# Fitting a minibinder to a hydrolase surface

An oily patch bordered by charges poses a double problem: a binder must cover the hydrocarbon while placing compatible polar groups around it. Here the patch lay on helices of 2-amino-thiazoline-4-carboxylic acid hydrolase from a Rhodospirillaceae bacterium. Nothing was measured; all structures and outcomes came from computational prediction.

Target sequence: MAKGNSTQFERFKAQMAVLVPLVRRLREEFGEAKADALVGEVLDAEARTQGERLAAAGRVNRESIWRGAEVFAAGGAMEFETVSESESEFGFDVRRCSYAEHMEKIGATDLGPLLACGADAPTAEGMGIAFERRQTLITGGSCCDFRYRVDSN

Starting binder: SDSEEVTAYMTKIAFQIIYAVLKDRAPDGKVSPADKKTVKELQDMGPEAFKSPTFQEFVRRIRERARAAAQ

Modelled complex:
């Protein structure tokens, strides 16, 4: 369950109601590249902090990461299938994503990579694990193919 | 409550972005006391800040700084 009474997707919709107009206005004032860089820097830093918090809590393993995907999927917001080579090499494929659909619905598909999908890589960086995703639904891919590798070093 | 928690999170991220803008436009990379006051006024408004006259004035001032720097 999402924290409080709202699902993660409901929280995301509320966030986009604020962030989309803000980023649009910044793009008007500074140009797309500069505005997106300033916004991205903030979002990446927040995501890395969240990843560090997860690592400090011992939540950097296959079960915890799949449980995180379940949190994001609450209320049917994502349809995904897990994949796993081992406890240290695993991931999931998202075949349908309400987050991407919402960005399209509000006319903000172009902001999807920055605002909807941009946190995933920095979060993994904060967790200290390898992450790869070759395609996303928001950019026209057939799925979002999340892949993680947790080094046992 | 849940509504208050969502509002607080939205406010945090949005104002971190505003702070990054102010730093980018500061000649020494430091946000001035006047700009910090503006951020506080916007924070006190919560989610409605981005529809407010205060926000419109903030954008106008940043635009003016960019034009002045270009001349």
């Amino acid at each position: 369950m999402a924290k409080g009474n709202s699902t993660q997707f409901e929280r995301f919709k509320a966030q986009m109601a604020v962030l989309v107009p803000l980023v649009r206005r910044l793009r008007e004032e500074f140009g797309e590249a500069k505005a997106d860089a300033l916004v991205g820097e903030v979002l990446d830093a927040e995501a890395r902090t969240q990843g560090e918090r997860l690592a400090a809590a011992g939540r950097v393993n296959r079960e915890s990461i799949w449980r995180g995907a379940e949190v994001f999927a609450a209320g049917g917001a994502m349809e995904f299938e897990t994949v796993s080579e081992s406890e240290s090499e695993f991931g999931f494929d998202v075949r349908r994503c309400s987050y991407a659909e919402h960005m399209e619905k509000i006319g903000a598909t172009d902001l999807g990579p920055l605002l909807a999908c941009g946190a995933d890589a920095p979060t993994a960086e904060g967790m200290g694990i390898a992450f790869e995703r070759r395609q996303t639904l928001i950019t026209g891919g057939s799925c979002c193919d999340f892949r993680y590798r947790v080094d046992s070093n | 409550s849940d509504s208050e928690e969502v509002t607080a999170y939205m406010t945090k991220i949005a104002f971190q972005i505003i702070y990054a803008v102010l730093k980018d436009r500061a000649p020494d990379g430091k946000v001035s006391p006047a700009d910090k006051k503006t951020v506080k006024e916007l924070q006190d408004m919560g989610p409605e800040a981005f529809k407010s006259p205060t926000f419109q004035e903030f954008v106008r001032r940043i635009r003016e700084r960019a034009r002045a720097a270009a001349q």

The 71-residue binder met the target mainly through helices 1 and 3. Each variant was built on and compared with the template, meaning the best design so far, beginning with the starting binder.

## 1. A68R

The replacement A68R left predicted affinity about as it was. Neither alanine nor arginine at this helix 3 position made steady contact with the target, so the added charge apparently had no partner. The template was kept.

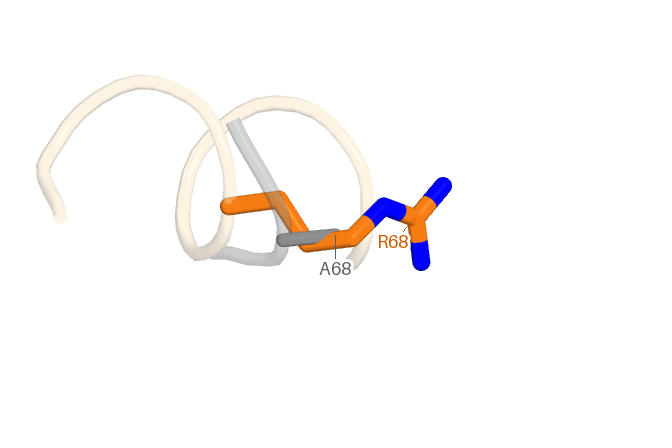
A68R, with no target residue near enough to draw; close-ups show old side chains in gray, new ones in orange and target residues in blue. Here and below, any dashes link polar atoms that lie close in one sampled model; some don't hold up in repeat predictions, and the text doesn't count them.

## 2. Q16L and I62Y

Under Q16L and I62Y, modelled affinity hardly moved. In helix 1, leucine rested against target V42 and E46, which glutamine had only grazed. In helix 3, tyrosine met target F30 as isoleucine had. Binder Q56 lost its hydrogen bond to target R25, perhaps offsetting the added packing. Neither replacement was retained.

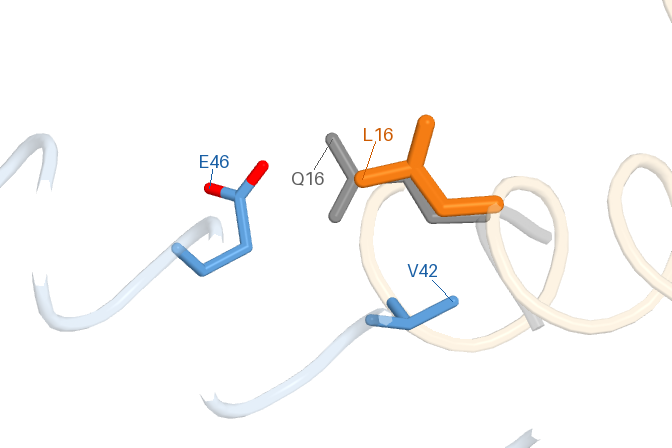
Q16L beside target V42 and E46.

## 3. I13V and I17K

Consider I13V with I17K, which worsened predicted binding. In the template, these helix 1 isoleucines lay against the target, I13 on E46 and I17 on L22, V39 and V42. The variant could not be placed reliably and was dropped. Burying a lysine among hydrocarbons was a plausible cause, although the shorter valine may have contributed.

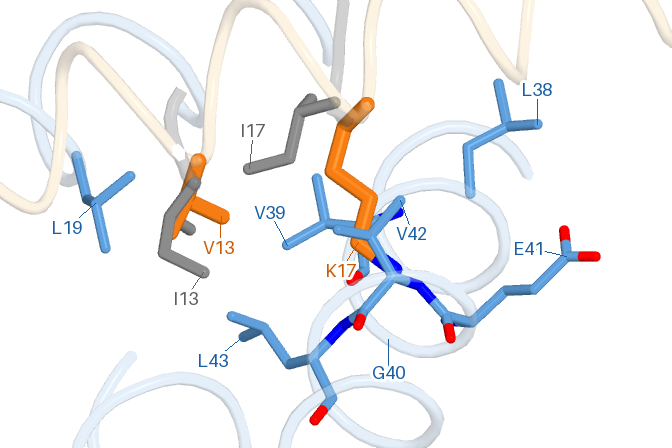
I17K and I13V laid onto the earlier pose, near target L19, V39, V42 and L43.

## 4. D24E

On its own, D24E weakened computed affinity. Binder D24, in helix 1, had formed a salt bridge with target K34 and leaned on target L38. Glutamate preserved the charge but added a methylene, and the binding arrangement became uncertain. This suggested that reach mattered as well as charge. Aspartate stayed.

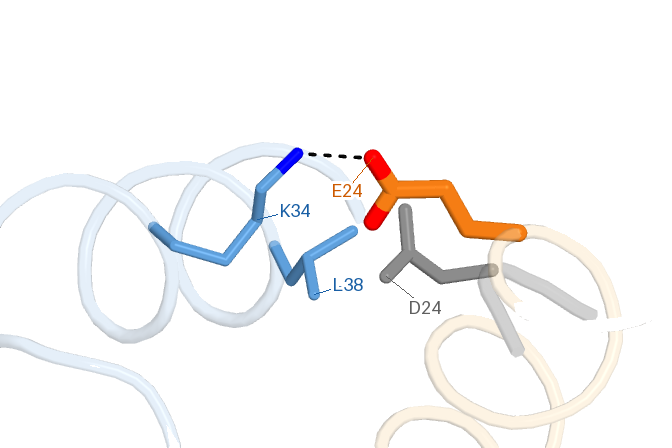
D24E beside target K34 and L38.

## 5. K12E and I13L

With K12E and I13L, predicted affinity held roughly level. Glutamate gave up lysine's faint contact with target E46, while leucine kept the packing on E46 and also reached target L43. Binder D2 lost its salt bridge to target R11. Position 13 seemed to accept either isomer, but the template was unchanged.

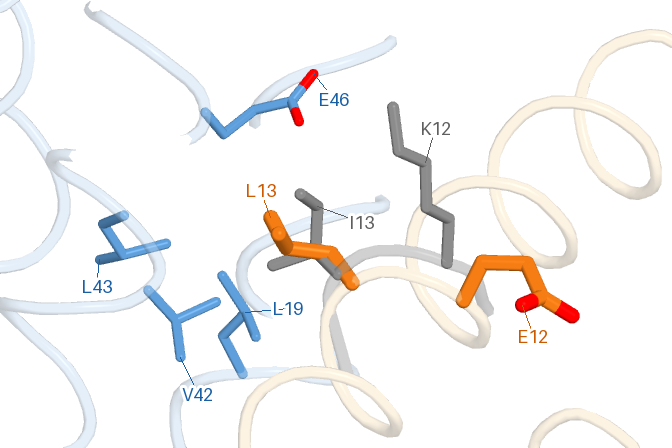
I13L and K12E near target L19, V42, L43 and E46.

## 6. I17M and D24W

The pairing of I17M and D24W worsened modelled binding and was discarded. Flexible methionine replaced a branched residue in the hydrophobic patch, and bulky tryptophan removed the charge facing target K34. With no dependable model of the complex, their effects could not be separated.

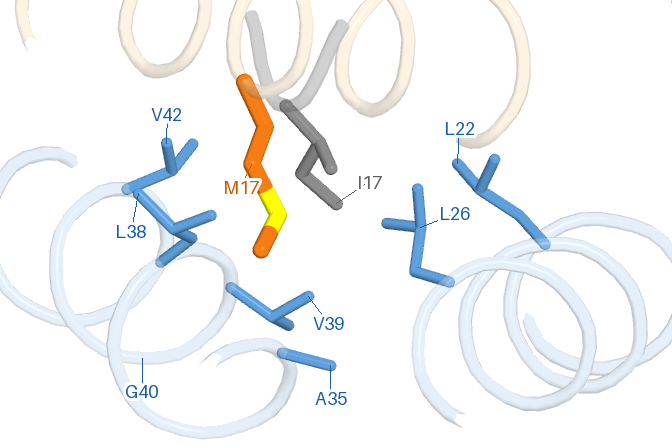
I17M laid onto the earlier pose, near target L22, L26, V39 and V42.

## 7. D24G and R63Y

Together, D24G and R63Y weakened predicted affinity. They removed the binder's side of two salt bridges, from D24 to target K34 and from R63, in helix 3, to target E29. Glycine also tends to destabilize helices. Any of these might have mattered, but the binder's placement was too uncertain to tell. The template stood.

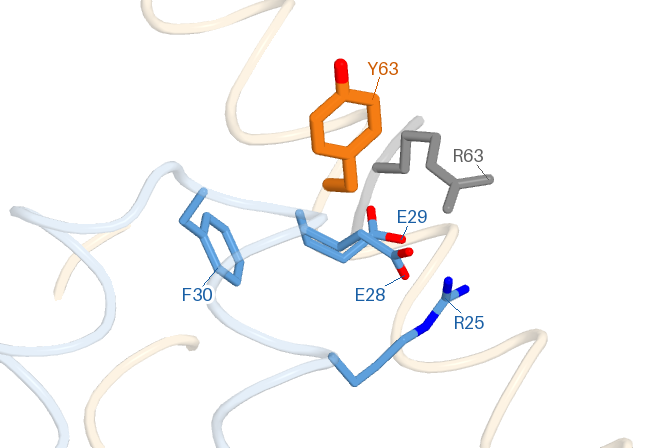
R63Y near target R25, E28, E29 and F30.

## 8. Q56F and R63L

Under Q56F and R63L, computed affinity stayed about the same. Phenylalanine lost glutamine's hydrogen bond to target R25 and found no lasting contact. Leucine traded the salt bridge with target E29 for packing on E29 and F30, and removed a positive charge near target R25.

However, binder R60 now approached that same arginine, and binder F50, V59 and I62 each lost some packing. Gains and losses may have cancelled, and the pair was not adopted.

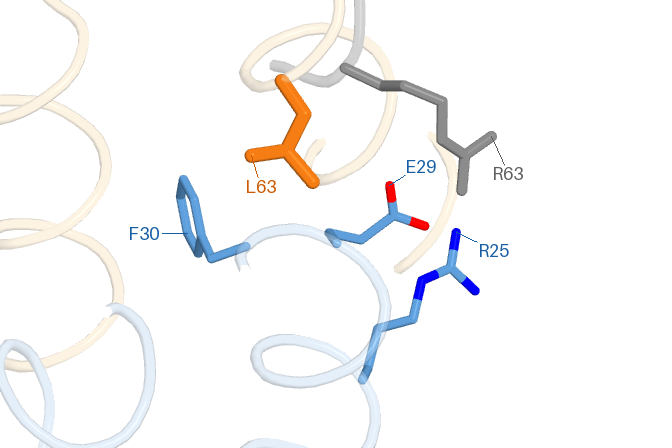
R63L beside target R25, E29 and F30.

## 9. I17F and T38L

Consider I17F with T38L, which worsened expected binding and left the binder's position in doubt. Binder T38, in helix 2, had made no steady target contact. Suspicion therefore fell on the phenyl ring, which may have fitted poorly among target L22, V39 and V42, though an effect of leucine on the binder's fold remained possible. Both were set aside.

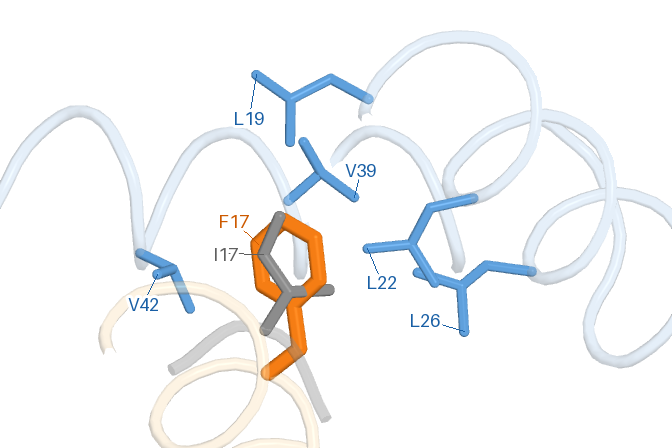
I17F among target L19, L22, L26, V39 and V42.

## 10. D2K and D24Y

Combining D2K and D24Y weakened predicted affinity. At the start of helix 1, D2 had touched target G4, hydrogen-bonded to S6 and formed a salt bridge with R11. Lysine could repel that arginine, while tyrosine offered no charge to target K34. No trustworthy arrangement emerged to distinguish these explanations, and both aspartates stayed.

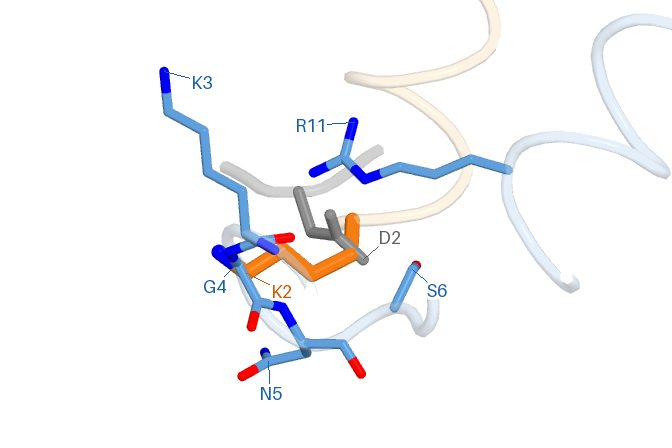
D2K laid onto the earlier pose, near target G4, S6 and R11.

## 11. Y9R and Q56K

Under Y9R and Q56K, modelled affinity moved upward. In helix 1, tyrosine had brushed target Q15 and E46, whereas arginine brushed only Q15. In helix 3, lysine made just a glancing contact with target R25, in place of glutamine's hydrogen bond. These contacts did not explain the gain. Both replacements entered the template.

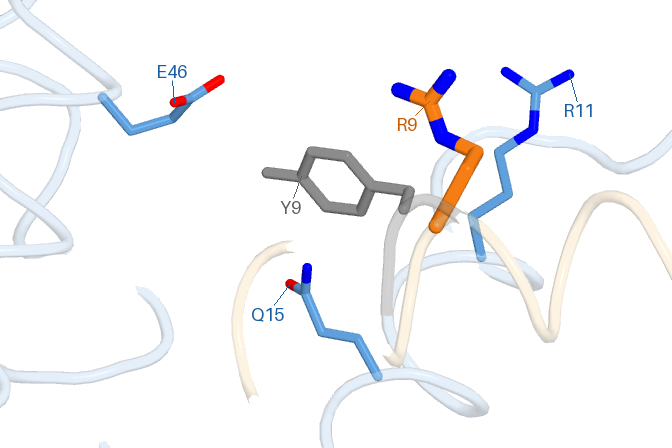
Y9R near target R11, Q15 and E46.

## 12. Q16H and R63D

Taken together, Q16H and R63D worsened predicted binding, with no reliable placement. Binder Q16 had only skimmed target V42 and E46, while R63 had packed and paired with target E29. Since leucine had been tolerated at 63 in variant 8, repulsion between aspartate and E29 seemed likelier than simple loss of the salt bridge. Histidine's share was unknown, and neither was kept.

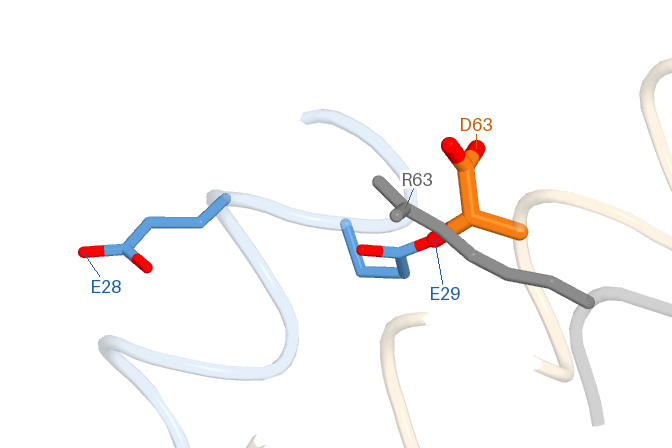
R63D beside target E28 and E29.

## 13. R25Q

The single replacement R25Q improved computed affinity. In binder helix 1, glutamine lay against target F30 as arginine had, and binder A66 gained contact with the same ring. A shorter, neutral side chain may have let the helices settle around F30, or eased repulsion from nearby target K34. This variant became the template.

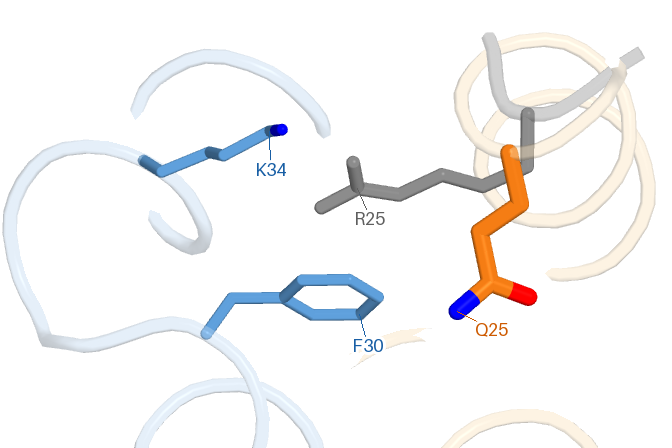
R25Q beside target F30 and K34.

## 14. T7Q

Under T7Q, predicted affinity moved downward. Neither threonine nor glutamine at this helix 1 position touched the target consistently, so the contacts offered no explanation. Threonine was retained.

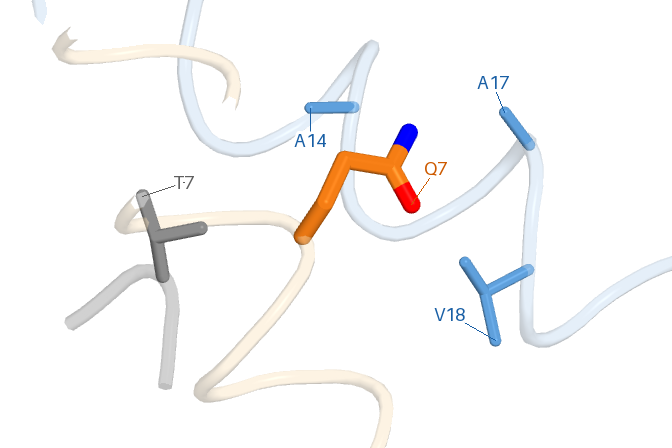
T7Q near target A14, A17 and V18, with the old binder laid onto the new pose.

## 15. E5W and I17M

Consider E5W with I17M, which greatly worsened modelled binding. Neither glutamate nor tryptophan at position 5 held a target contact. Methionine kept isoleucine's partners and added target L19 and L43, and binder M10 also reached L19.

Yet binder I13, V21 and Q25 lost their packing on target L19, L26 and F30, respectively. The longer methionine may have displaced helix 1, although tryptophan could not be ruled out. The pair was rejected.

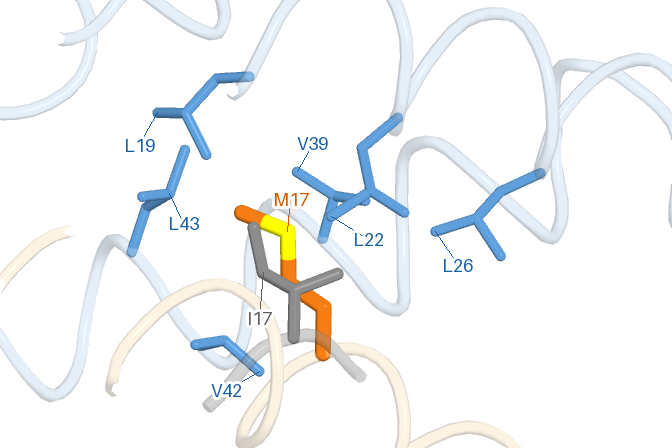
I17M among target L19, L22, L26, V39, V42 and L43.

## 16. S3L and R61E

The combination of S3L and R61E greatly improved predicted affinity. Serine had made no steady contact, but leucine packed against target S6, E10 and R11, the last two offering hydrocarbon stems beneath their charges. Position 61, in helix 3, stayed off the interface.

Binder V6, M10 and V21 gained packing on target Q15, L19 and L38, respectively, while I13 lost L19 and A66 lost F30. Leucine plausibly secured the start of helix 1, though glutamate may have helped through overall charge. Both joined the template.

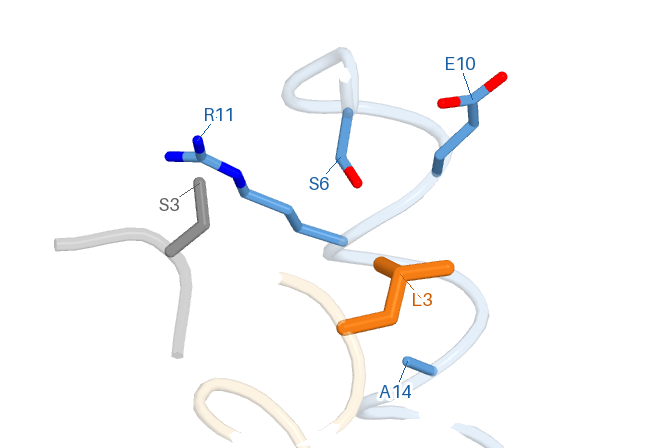
S3L beside target S6, E10, R11 and A14, with the old binder laid onto the new pose.

## 17. D2I

Under D2I, computed affinity fell. Isoleucine touched target S6 but could reproduce neither aspartate's hydrogen bond to it nor the salt bridge to R11, and contact with G4 vanished. This spot appeared to favor a polar, acidic partner, so D2 stayed.

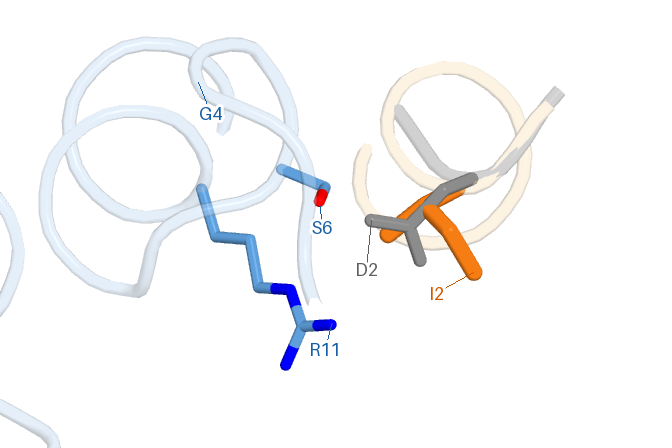
D2I near target G4, S6 and R11.

## The resulting design

Variant 16 was the best overall, carrying S3L, Y9R, R25Q, Q56K and R61E. It was predicted to bind far better than the starting design, with a confidently modelled interface in which binder R9 now formed a salt bridge with target E46.

Final binder: SDLEEVTARMTKIAFQIIYAVLKDQAPDGKVSPADKKTVKELQDMGPEAFKSPTFKEFVREIRERARAAAQ

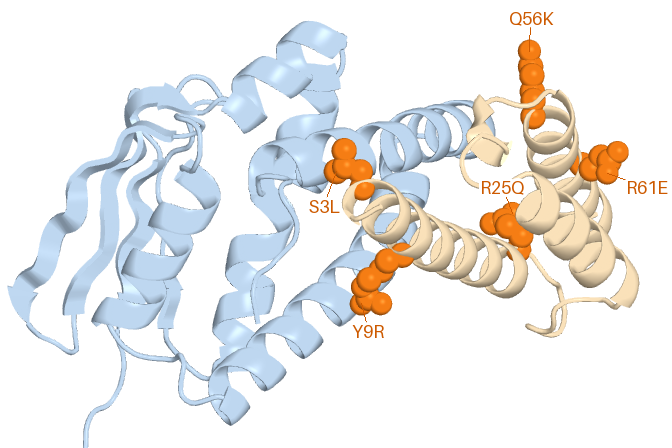
The final complex, with the target pale blue, the binder pale orange and side chains differing from the start as orange spheres.

## What this target wants

The predictions favored a hydrophobic center, with binder M10, I17, I18, V21, F50, F55, V59 and I62 covering target V18, L19, L22, L26, F30, L38, V39 and V42. Branched isoleucine suited position 17: every variant with lysine, methionine or phenylalanine there fared worse, though each carried a second replacement.

At the edges, the models favored aspartate at binder position 2 for target S6 and R11, aspartate at 24 for target K34, and neutral glutamine at 25 beside target F30. Leucine at 3 and arginine at 9 also supplied contacts, but each arrived in a pair.

The predictions argued against making position 2 hydrophobic, lengthening D24 or introducing T7Q and, less certainly, against an acid at 63 facing target E29.